Changing a nanobody against a HigA antidote protein

The target was a bacterial HigA family addiction module antidote protein.

Target sequence: MEKLFRRAVHPGEVLRGELEELGLSQAAFARHIDVPPNRISQIVAGKRAISGDTALRLGHWFGMEPEFWMNLQTQFDLAEADEESGQAVRQLPTAADRSRTEG

Starting nanobody, numbered sequentially along its chain: EVQLVESGGGLVKPGGSLRLSCAASGFTLSSYIMAWFRQAPGKEREFVSAILRVGPTEYADSVKGRFTISRDNAKNSLYLQMNSLRAEDTAVYYCARLRSLIGIRSSESVDYWGQGTLVTVSS

Here is the predicted structure of the unmutated complex.
Amino acid sequence: MEKLFRRAVHPGEVLRGELEELGLSQAAFARHIDVPPNRISQIVAGKRAISGDTALRLGHWFGMEPEFWMNLQTQFDLAEADEESGQAVRQLPTAADRSRTEG
Amino acid sequence: EVQLVESGGGLVKPGGSLRLSCAASGFTLSSYIMAWFRQAPGKEREFVSAILRVGPTEYADSVKGRFTISRDNAKNSLYLQMNSLRAEDTAVYYCARLRSLIGIRSSESVDYWGQGTLVTVSS
């Protein structure tokens, strides 16, 4: 994971950009995929994660695999976590370290 | 005039690597979704990879982990790094421009095509 953490894009930034390109309001889009409008606004603002349910609805609407959206969320979550605690985590022992010492 | 010019194709043995380039002119590459498609003999064009305006990438299952799409906005160029090549990767590879995520995997959603570059993977 050491080289993986460049600026990660929140899935909401991708969604916002695509809605802007299509000229489609967040409220109208929420109706198209049958979710409350505040779910879309929170995601676009980066305040809410993409759930599995949201990924299915986005994938269906855009004609793409739902995994696209889940992978974006995963990369963002890992990048954020690495920035907060990655260095400390890399200092921790691994299972292999324990086995060598105890075996 | 919009132009997409691919280069970097050639003959390579299985397990080898190639890097394809696509020089774009007549538009700003980073303002569009850019993609690679390929067409094997006797088959229809199929999706390989795409890169979105803001950076995220999409891959066909058959190439995940082996191929990497990238771009250089200063050179207005798109790239495809192909590693661990297999015989079934043999195809003409096309650079493609799309306007939106809608139908990103479909050749029918492509705005402009390049002329293609041939990749042959053979012993």
């Amino acid at each position: 994971m050491e080289k993986l953490f460049r600026r990660a894009v929140h899935p909401g930034e991708v969604l916002r950009g695509e809605l802007e390109e299509l000229g489609l309001s967040q409220a109208a889009f929420a109706r198209h995929i049958d979710v409350p409008p505040n779910r879309i606004s929170q995601i676009v603002a980066g305040k809410r994660a993409i759930s599995g349910d949201t990924a299915l609805r986005l994938g269906h609407w855009f004609g793409m695999e739902p995994e696209f959206w889940m992978n974006l969320q995963t990369q963002f979550d890992l990048a954020e976590a690495d920035e907060e605690s990655g260095q400390a985590v890399r200092q921790l022992p691994t299972a292999a370290d324990r086995s060598r010492t105890e075996g | 005039e919009v132009q997409l010019v691919e280069s970097g194709g050639g003959l390579v043995k299985p397990g080898g690597s190639l890097r394809l380039s696509c020089a774009a002119s007549g538009f700003t590459l980073s303002s569009y979704i850019m993609a690679w498609f390929r067409q094997a003999p006797g088959k229809e064009r199929e999706f390989v990879s795409a890169i979105l305006r803001v950076g995220p990438t999409e891959y066909a299952d058959s190439v995940k982990g082996r191929f990497t799409i990238s771009r250089d906005n200063a050179k207005n160029s798109l790239y495809l790094q192909m590693n661990s090549l297999r015989a079934e990767d043999t195809a003409v590879y096309y650079c493609a421009r799309l306007r939106s995520l809608i139908g990103i995997r479909s050749s029918e959603s492509v705005d402009y095509w390049g002329q293609g570059t041939l990749v042959t993977v053979s012993s």

All structures here were computer models, and the binding outcomes were predicted from them rather than measured.

The first candidate carried R105->I in the nanobody's CDR3 loop, and the model judged it far less likely to bind than the starting design. The arginine had formed a salt bridge with the target's E65. With uncharged isoleucine there, the nanobody could not be placed reliably, suggesting that the charge pair helped anchor it.

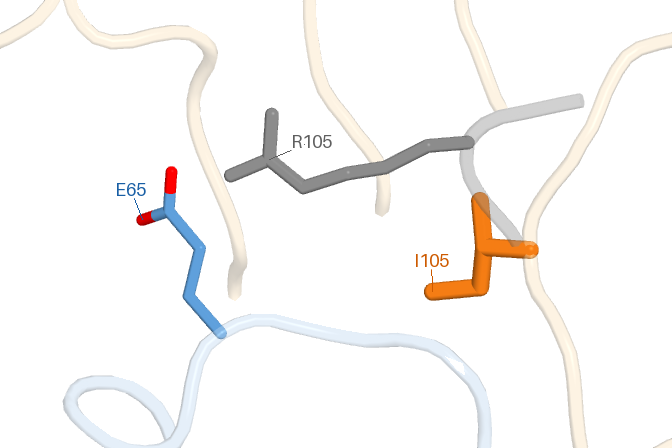
R105->I beside target E65, with the variant laid onto the earlier design's pose, the old side chain in gray, the new one in orange and the target in blue. Each close-up shows one of several predicted models, with close polar atoms joined by dashes; the discussion ignores those that don't recur across predictions.

With G103->N, also in CDR3, the modelled interaction got stronger. Glycine and asparagine both made a backbone-to-backbone hydrogen bond with target F62, so that contact did not explain the gain. Next door, however, the binder's I104 now rested against target M64, perhaps because replacing a flexible glycine steadied the loop. This became the best design so far.

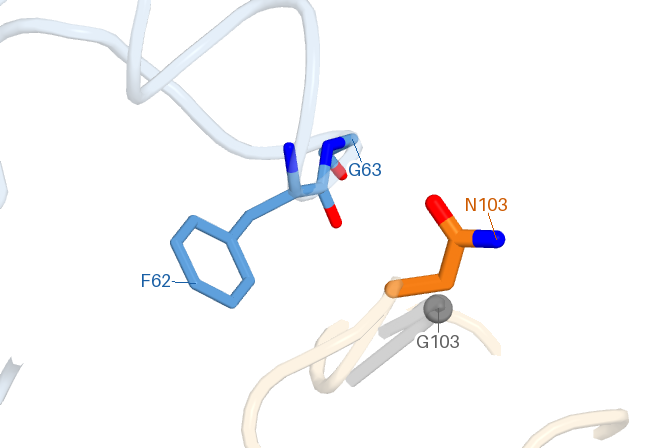
G103->N with target residues F62 and G63.

In CDR2, L52->W made the predicted interaction much weaker. Leucine had fitted against the target's hydrophobic V14 and F68, whereas the tryptophan version found no dependable binding position. Tryptophan is hydrophobic too, so its bulk was the likelier problem. Leucine stayed.

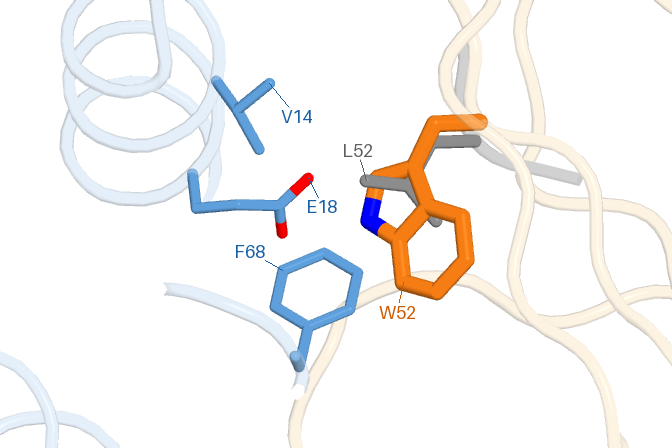
L52->W among target residues V14, E18 and F68.

The change I104->L left the predicted chance of binding about the same. Isoleucine had touched target M64, and leucine reached both M64 and F68. Spreading a side chain of the same size over more hydrophobic surface brought no clear benefit, and the change was not kept.

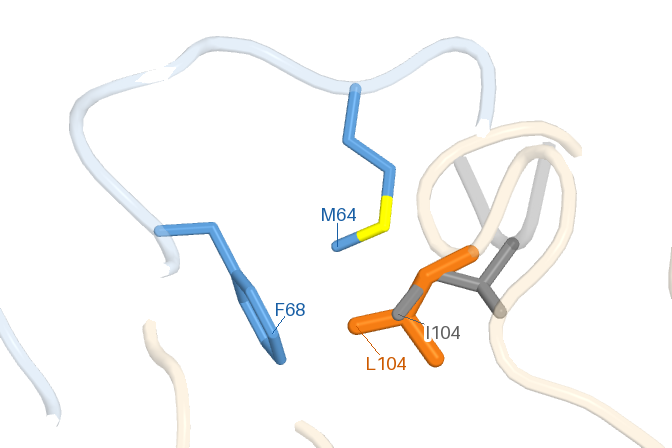
I104->L next to target M64 and F68.

The reverse swap nearby, L101->I, also made little difference to the modelled interaction. Either residue hydrogen-bonded through its backbone to target E18 and nestled among E18, F62, M64, F68 and W69. This largely hydrophobic patch seemed to accept both shapes, and the best design so far retained leucine.

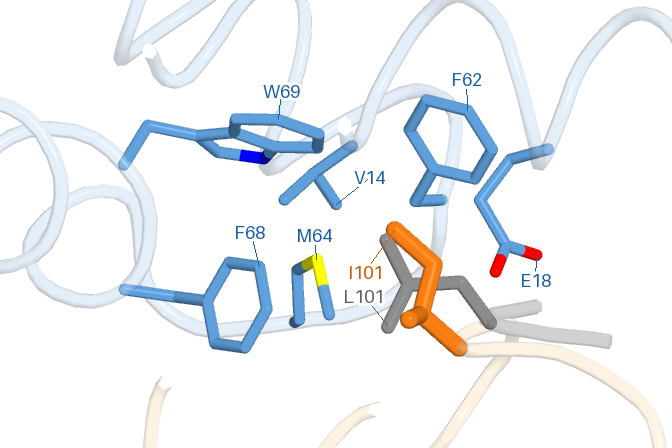
L101->I amid target V14, E18, F62, M64, F68 and W69.

A candidate with R53->N in CDR2 was far less likely to bind, by the model. Arginine had formed salt bridges with the target's E18 and E21, while also lying against E21. Short, neutral asparagine could offer those helix glutamates neither the reach nor the charge, probably explaining why no convincing complex emerged. The change was dropped.

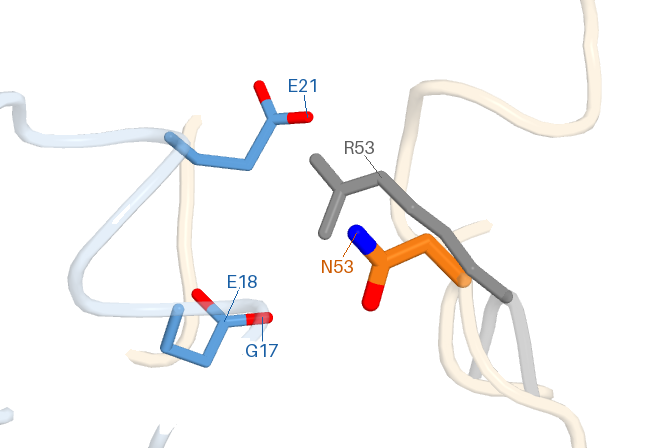
R53->N near target G17, E18 and E21.

Next, P56->Y in CDR2 came together with S100->T in CDR3, and the modelled interaction got stronger. Proline had touched target V9 and L72, while tyrosine laid its broad ring against F68, L72 and Q75. Serine had only grazed target E18 and L22, while threonine, with its extra methyl group, settled against L22. Either change could have helped by improving the fit, and both entered the best design so far.

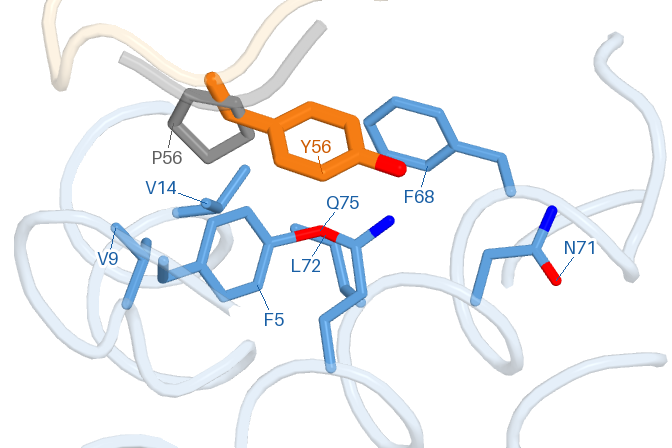
P56->Y with nearby target residues, including V9, F68, L72 and Q75.

After I102->L in CDR3, predicted binding became far less likely. Isoleucine had contacted target L22, W61 and F62, and leucine held on to the aromatic residues but lost L22. Elsewhere, the binder's Y56 gained packing and a hydrogen bond with target N71, and its V54 lost target E13. Since the two side chains differ only in branching, shape seemed critical here. Isoleucine remained.

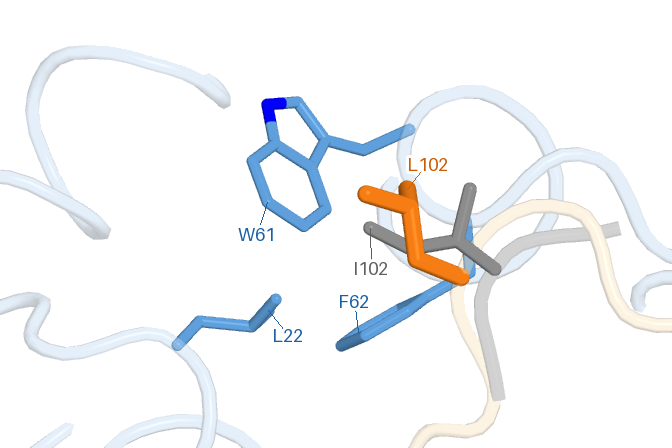
I102->L beside target L22, W61 and F62.

Combining L52->K with I102->T left the modelled interaction much weaker. The old residues had covered the target's V14 and F68, and its L22, W61 and F62, respectively, but the new candidate had no trustworthy placement. A charge at the first hydrophobic patch or a smaller, polar group at the second could each have been responsible. Neither was kept.

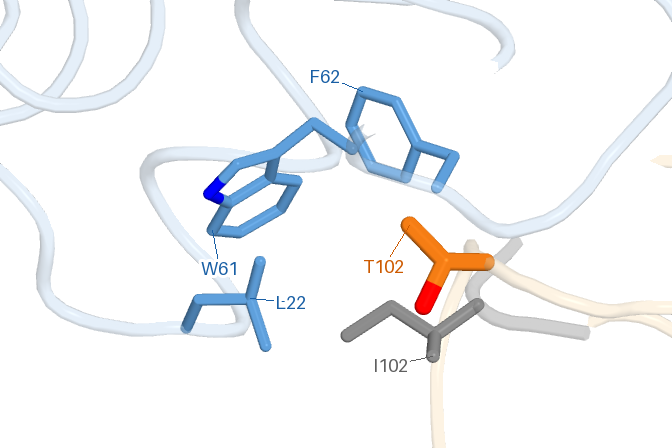
I102->T, laid onto the earlier design's pose, with target L22, W61 and F62.

The pair Y56->N and R99->N made the nanobody far less likely to bind, by the model. At position 56, asparagine touched target V9 and L72 and hydrogen-bonded to Q75, but gave up tyrosine's contact with F68. At position 99 in CDR3, a salt bridge with target E21 dwindled to a glancing touch. The costs of losing the ring and the charge could not be separated, and both changes were discarded.

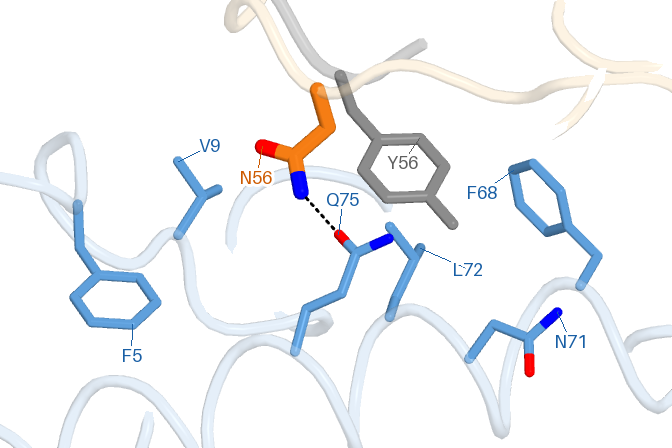
Y56->N with target residues including V9, F68, L72 and Q75.

With T100->L, the predicted interaction got weaker. Threonine had leaned on target L22, and leucine extended that contact to E21. A larger greasy group may have been a poor neighbour for the charged glutamate, despite touching more of the target. Threonine stayed.

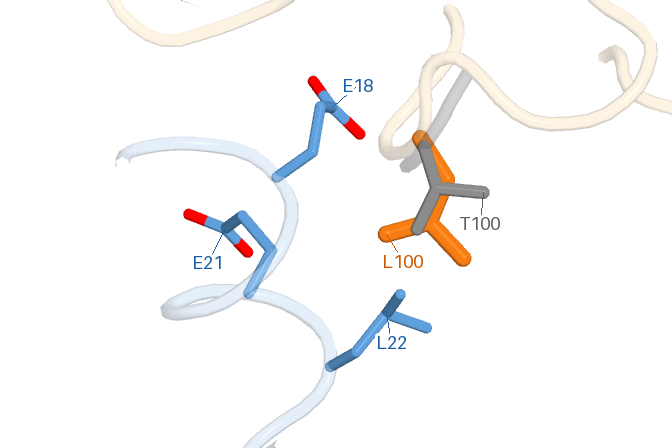
T100->L alongside target E18, E21 and L22.

Two CDR2 changes, L52->Y and Y56->I, together made binding far less likely in the model. Tyrosine at 52 made no consistent contact where leucine had met target V14 and F68. Isoleucine at 56 kept target L72 but traded F68 and Q75 for V9. The binder's T100 also gained target E21, while its V54 lost E13. Both changed positions had let go of F68, a plausible cause, though neither could be blamed alone. The pair was set aside.

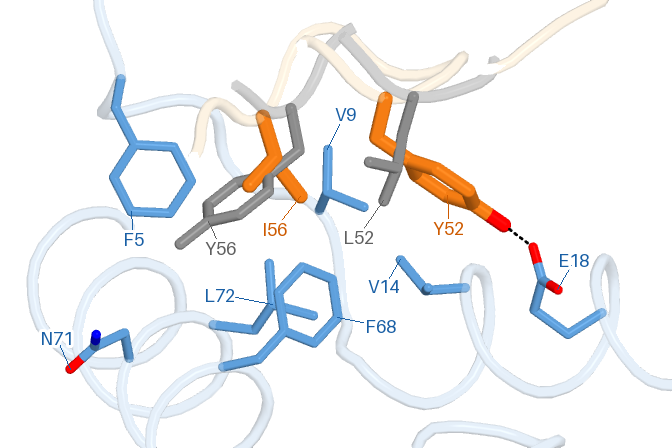
Y56->I and L52->Y with target residues including V9, V14, F68 and L72.

On its own, R99->H weakened the modelled interaction. Histidine still reached target E21, but through a hydrogen bond in place of arginine's salt bridge. Histidine is mostly uncharged at neutral pH, so the result suggested that this glutamate preferred a positive partner. Arginine was retained.

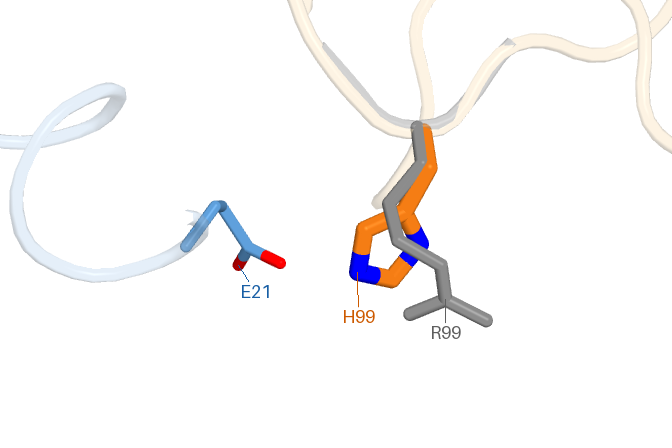
R99->H beside target E21.

The candidate with V54->Y and T100->Y was less likely to bind, by the model. In CDR2, position 54 shifted from target V9 and E13 to E13 and V14, while position 100 added target E21 to its contact with L22. Meanwhile, the binder's I102 came away from target W61 and F62. One or both rings may have pushed it out of place, and neither was carried forward.

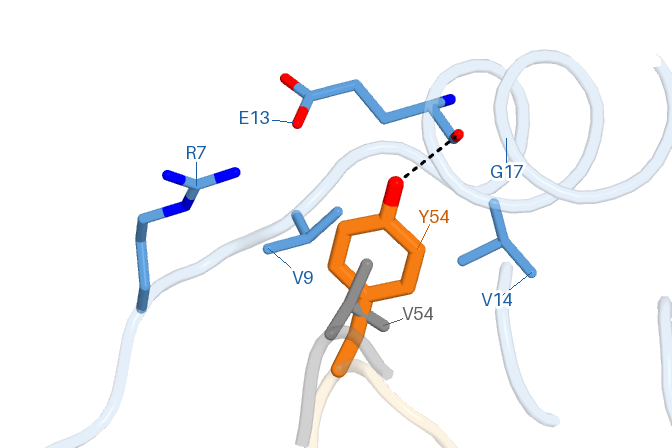
V54->Y among target R7, V9, E13, V14 and G17.

For I102->A, the predicted interaction was much weaker. Where isoleucine had spanned target L22, W61 and F62, alanine merely brushed F62, and the binder's V54 also lost target E13. A lone methyl group was apparently too small to cover this hydrophobic patch, so isoleucine stayed.

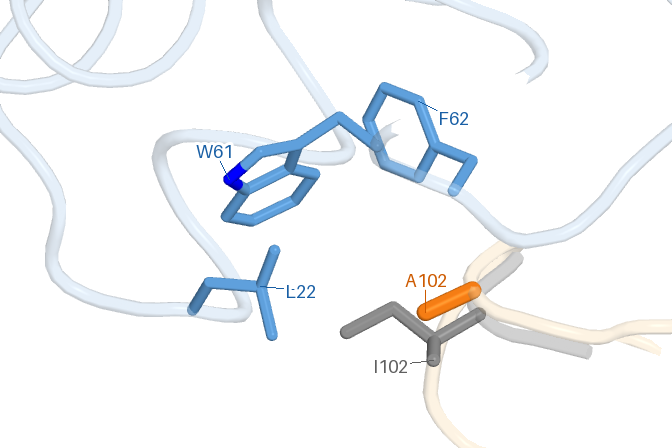
I102->A with target L22, W61 and F62.

The change V54->L lowered the modelled likelihood of binding. Leucine preserved valine's contacts with target V9 and E13 and added V14. The binder's Y56 changed partners as well, meeting target V9 and V14 and hydrogen-bonding to the V9 backbone, but leaving F68. Losing that aromatic pairing may have outweighed the gains, and valine was kept.

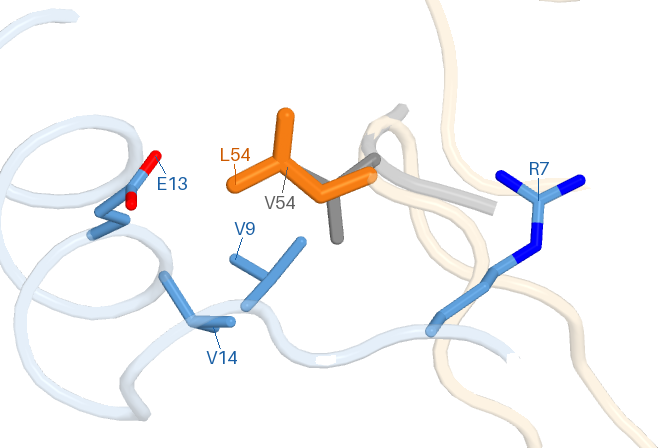
V54->L near target R7, V9, E13 and V14.

With E58->Y in CDR2, the nanobody became more likely to bind, by the model. Glutamate had touched target F68 and, in the starting design, sat close to the similarly charged E65. Tyrosine kept F68 while lying against E65 and hydrogen-bonding to it. The binder's R105 also regained its salt bridge with E65, which had lapsed along the way. Replacing a repelling charge with a hydrogen bond donor probably helped, and this became the best design so far.

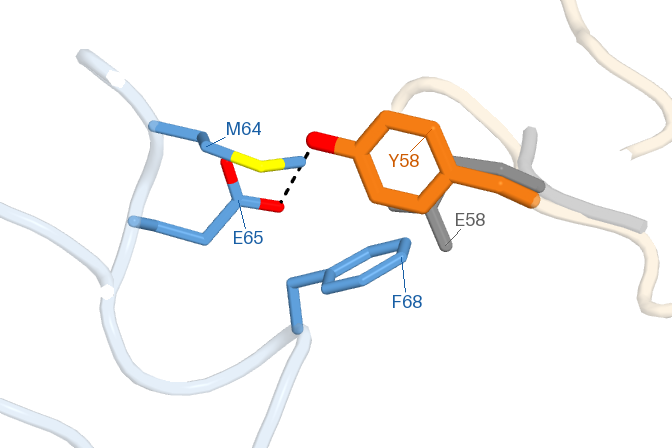
E58->Y beside target M64, E65 and F68.

In that design, Y56->G made the modelled interaction much weaker. Tyrosine had covered target F68, L72 and Q75, whereas glycine only skimmed V9 and L72. Removing the side chain presumably left that surface uncovered and may have loosened the loop. The change was not adopted.

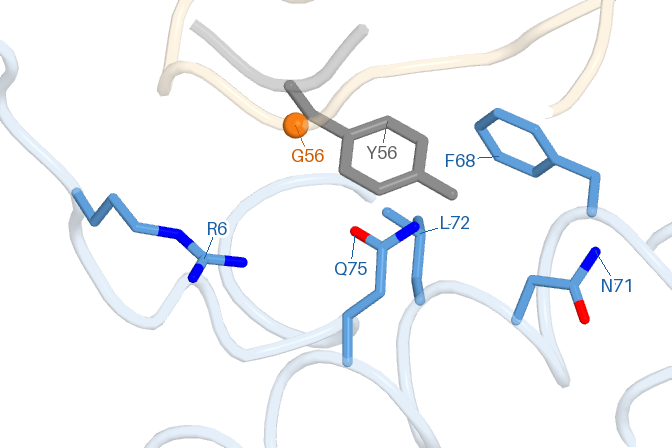
Y56->G with target R6, F68, N71, L72 and Q75.

The best design overall carried G103->N, P56->Y, S100->T and E58->Y. By the model, it was far more likely to bind than the starting nanobody, and its interface was predicted with confidence.

Final sequence: EVQLVESGGGLVKPGGSLRLSCAASGFTLSSYIMAWFRQAPGKEREFVSAILRVGYTYYADSVKGRFTISRDNAKNSLYLQMNSLRAEDTAVYYCARLRTLINIRSSESVDYWGQGTLVTVSS

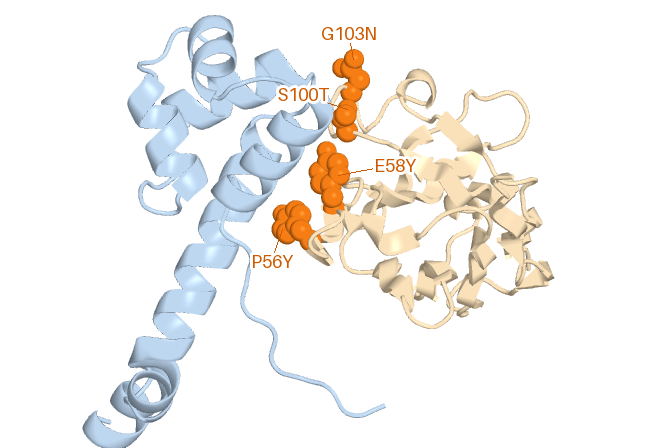
The whole final complex, with the target in pale blue, the binder in pale orange and the side chains that differ from the start as orange spheres.

Against this target, the predictions favored a closely fitted hydrophobic core. Binder position 101 accepted leucine or isoleucine against target F62, M64, F68 and W69, but position 102 did best with isoleucine against L22, W61 and F62. Moderate sizes suited the surrounding binder positions: leucine at 52 by target V14, valine at 54 by V9 and E13, and threonine at 100 by E21 and L22. Asparagine was preferred to glycine at 103, where the backbone bonded to target F62.

Around that core, the predictions favored tyrosines at binder positions 56 and 58, both meeting target F68, and arginines facing the target's glutamates: 53 with E18 and E21, 99 with E21, and 105 with E65. They argued against removing those positive charges, placing an acid near target E65, stripping the ring from 56, shrinking or reshaping 102, and adding further bulk at 52, 54 or 100, even where a larger side chain touched more of the target.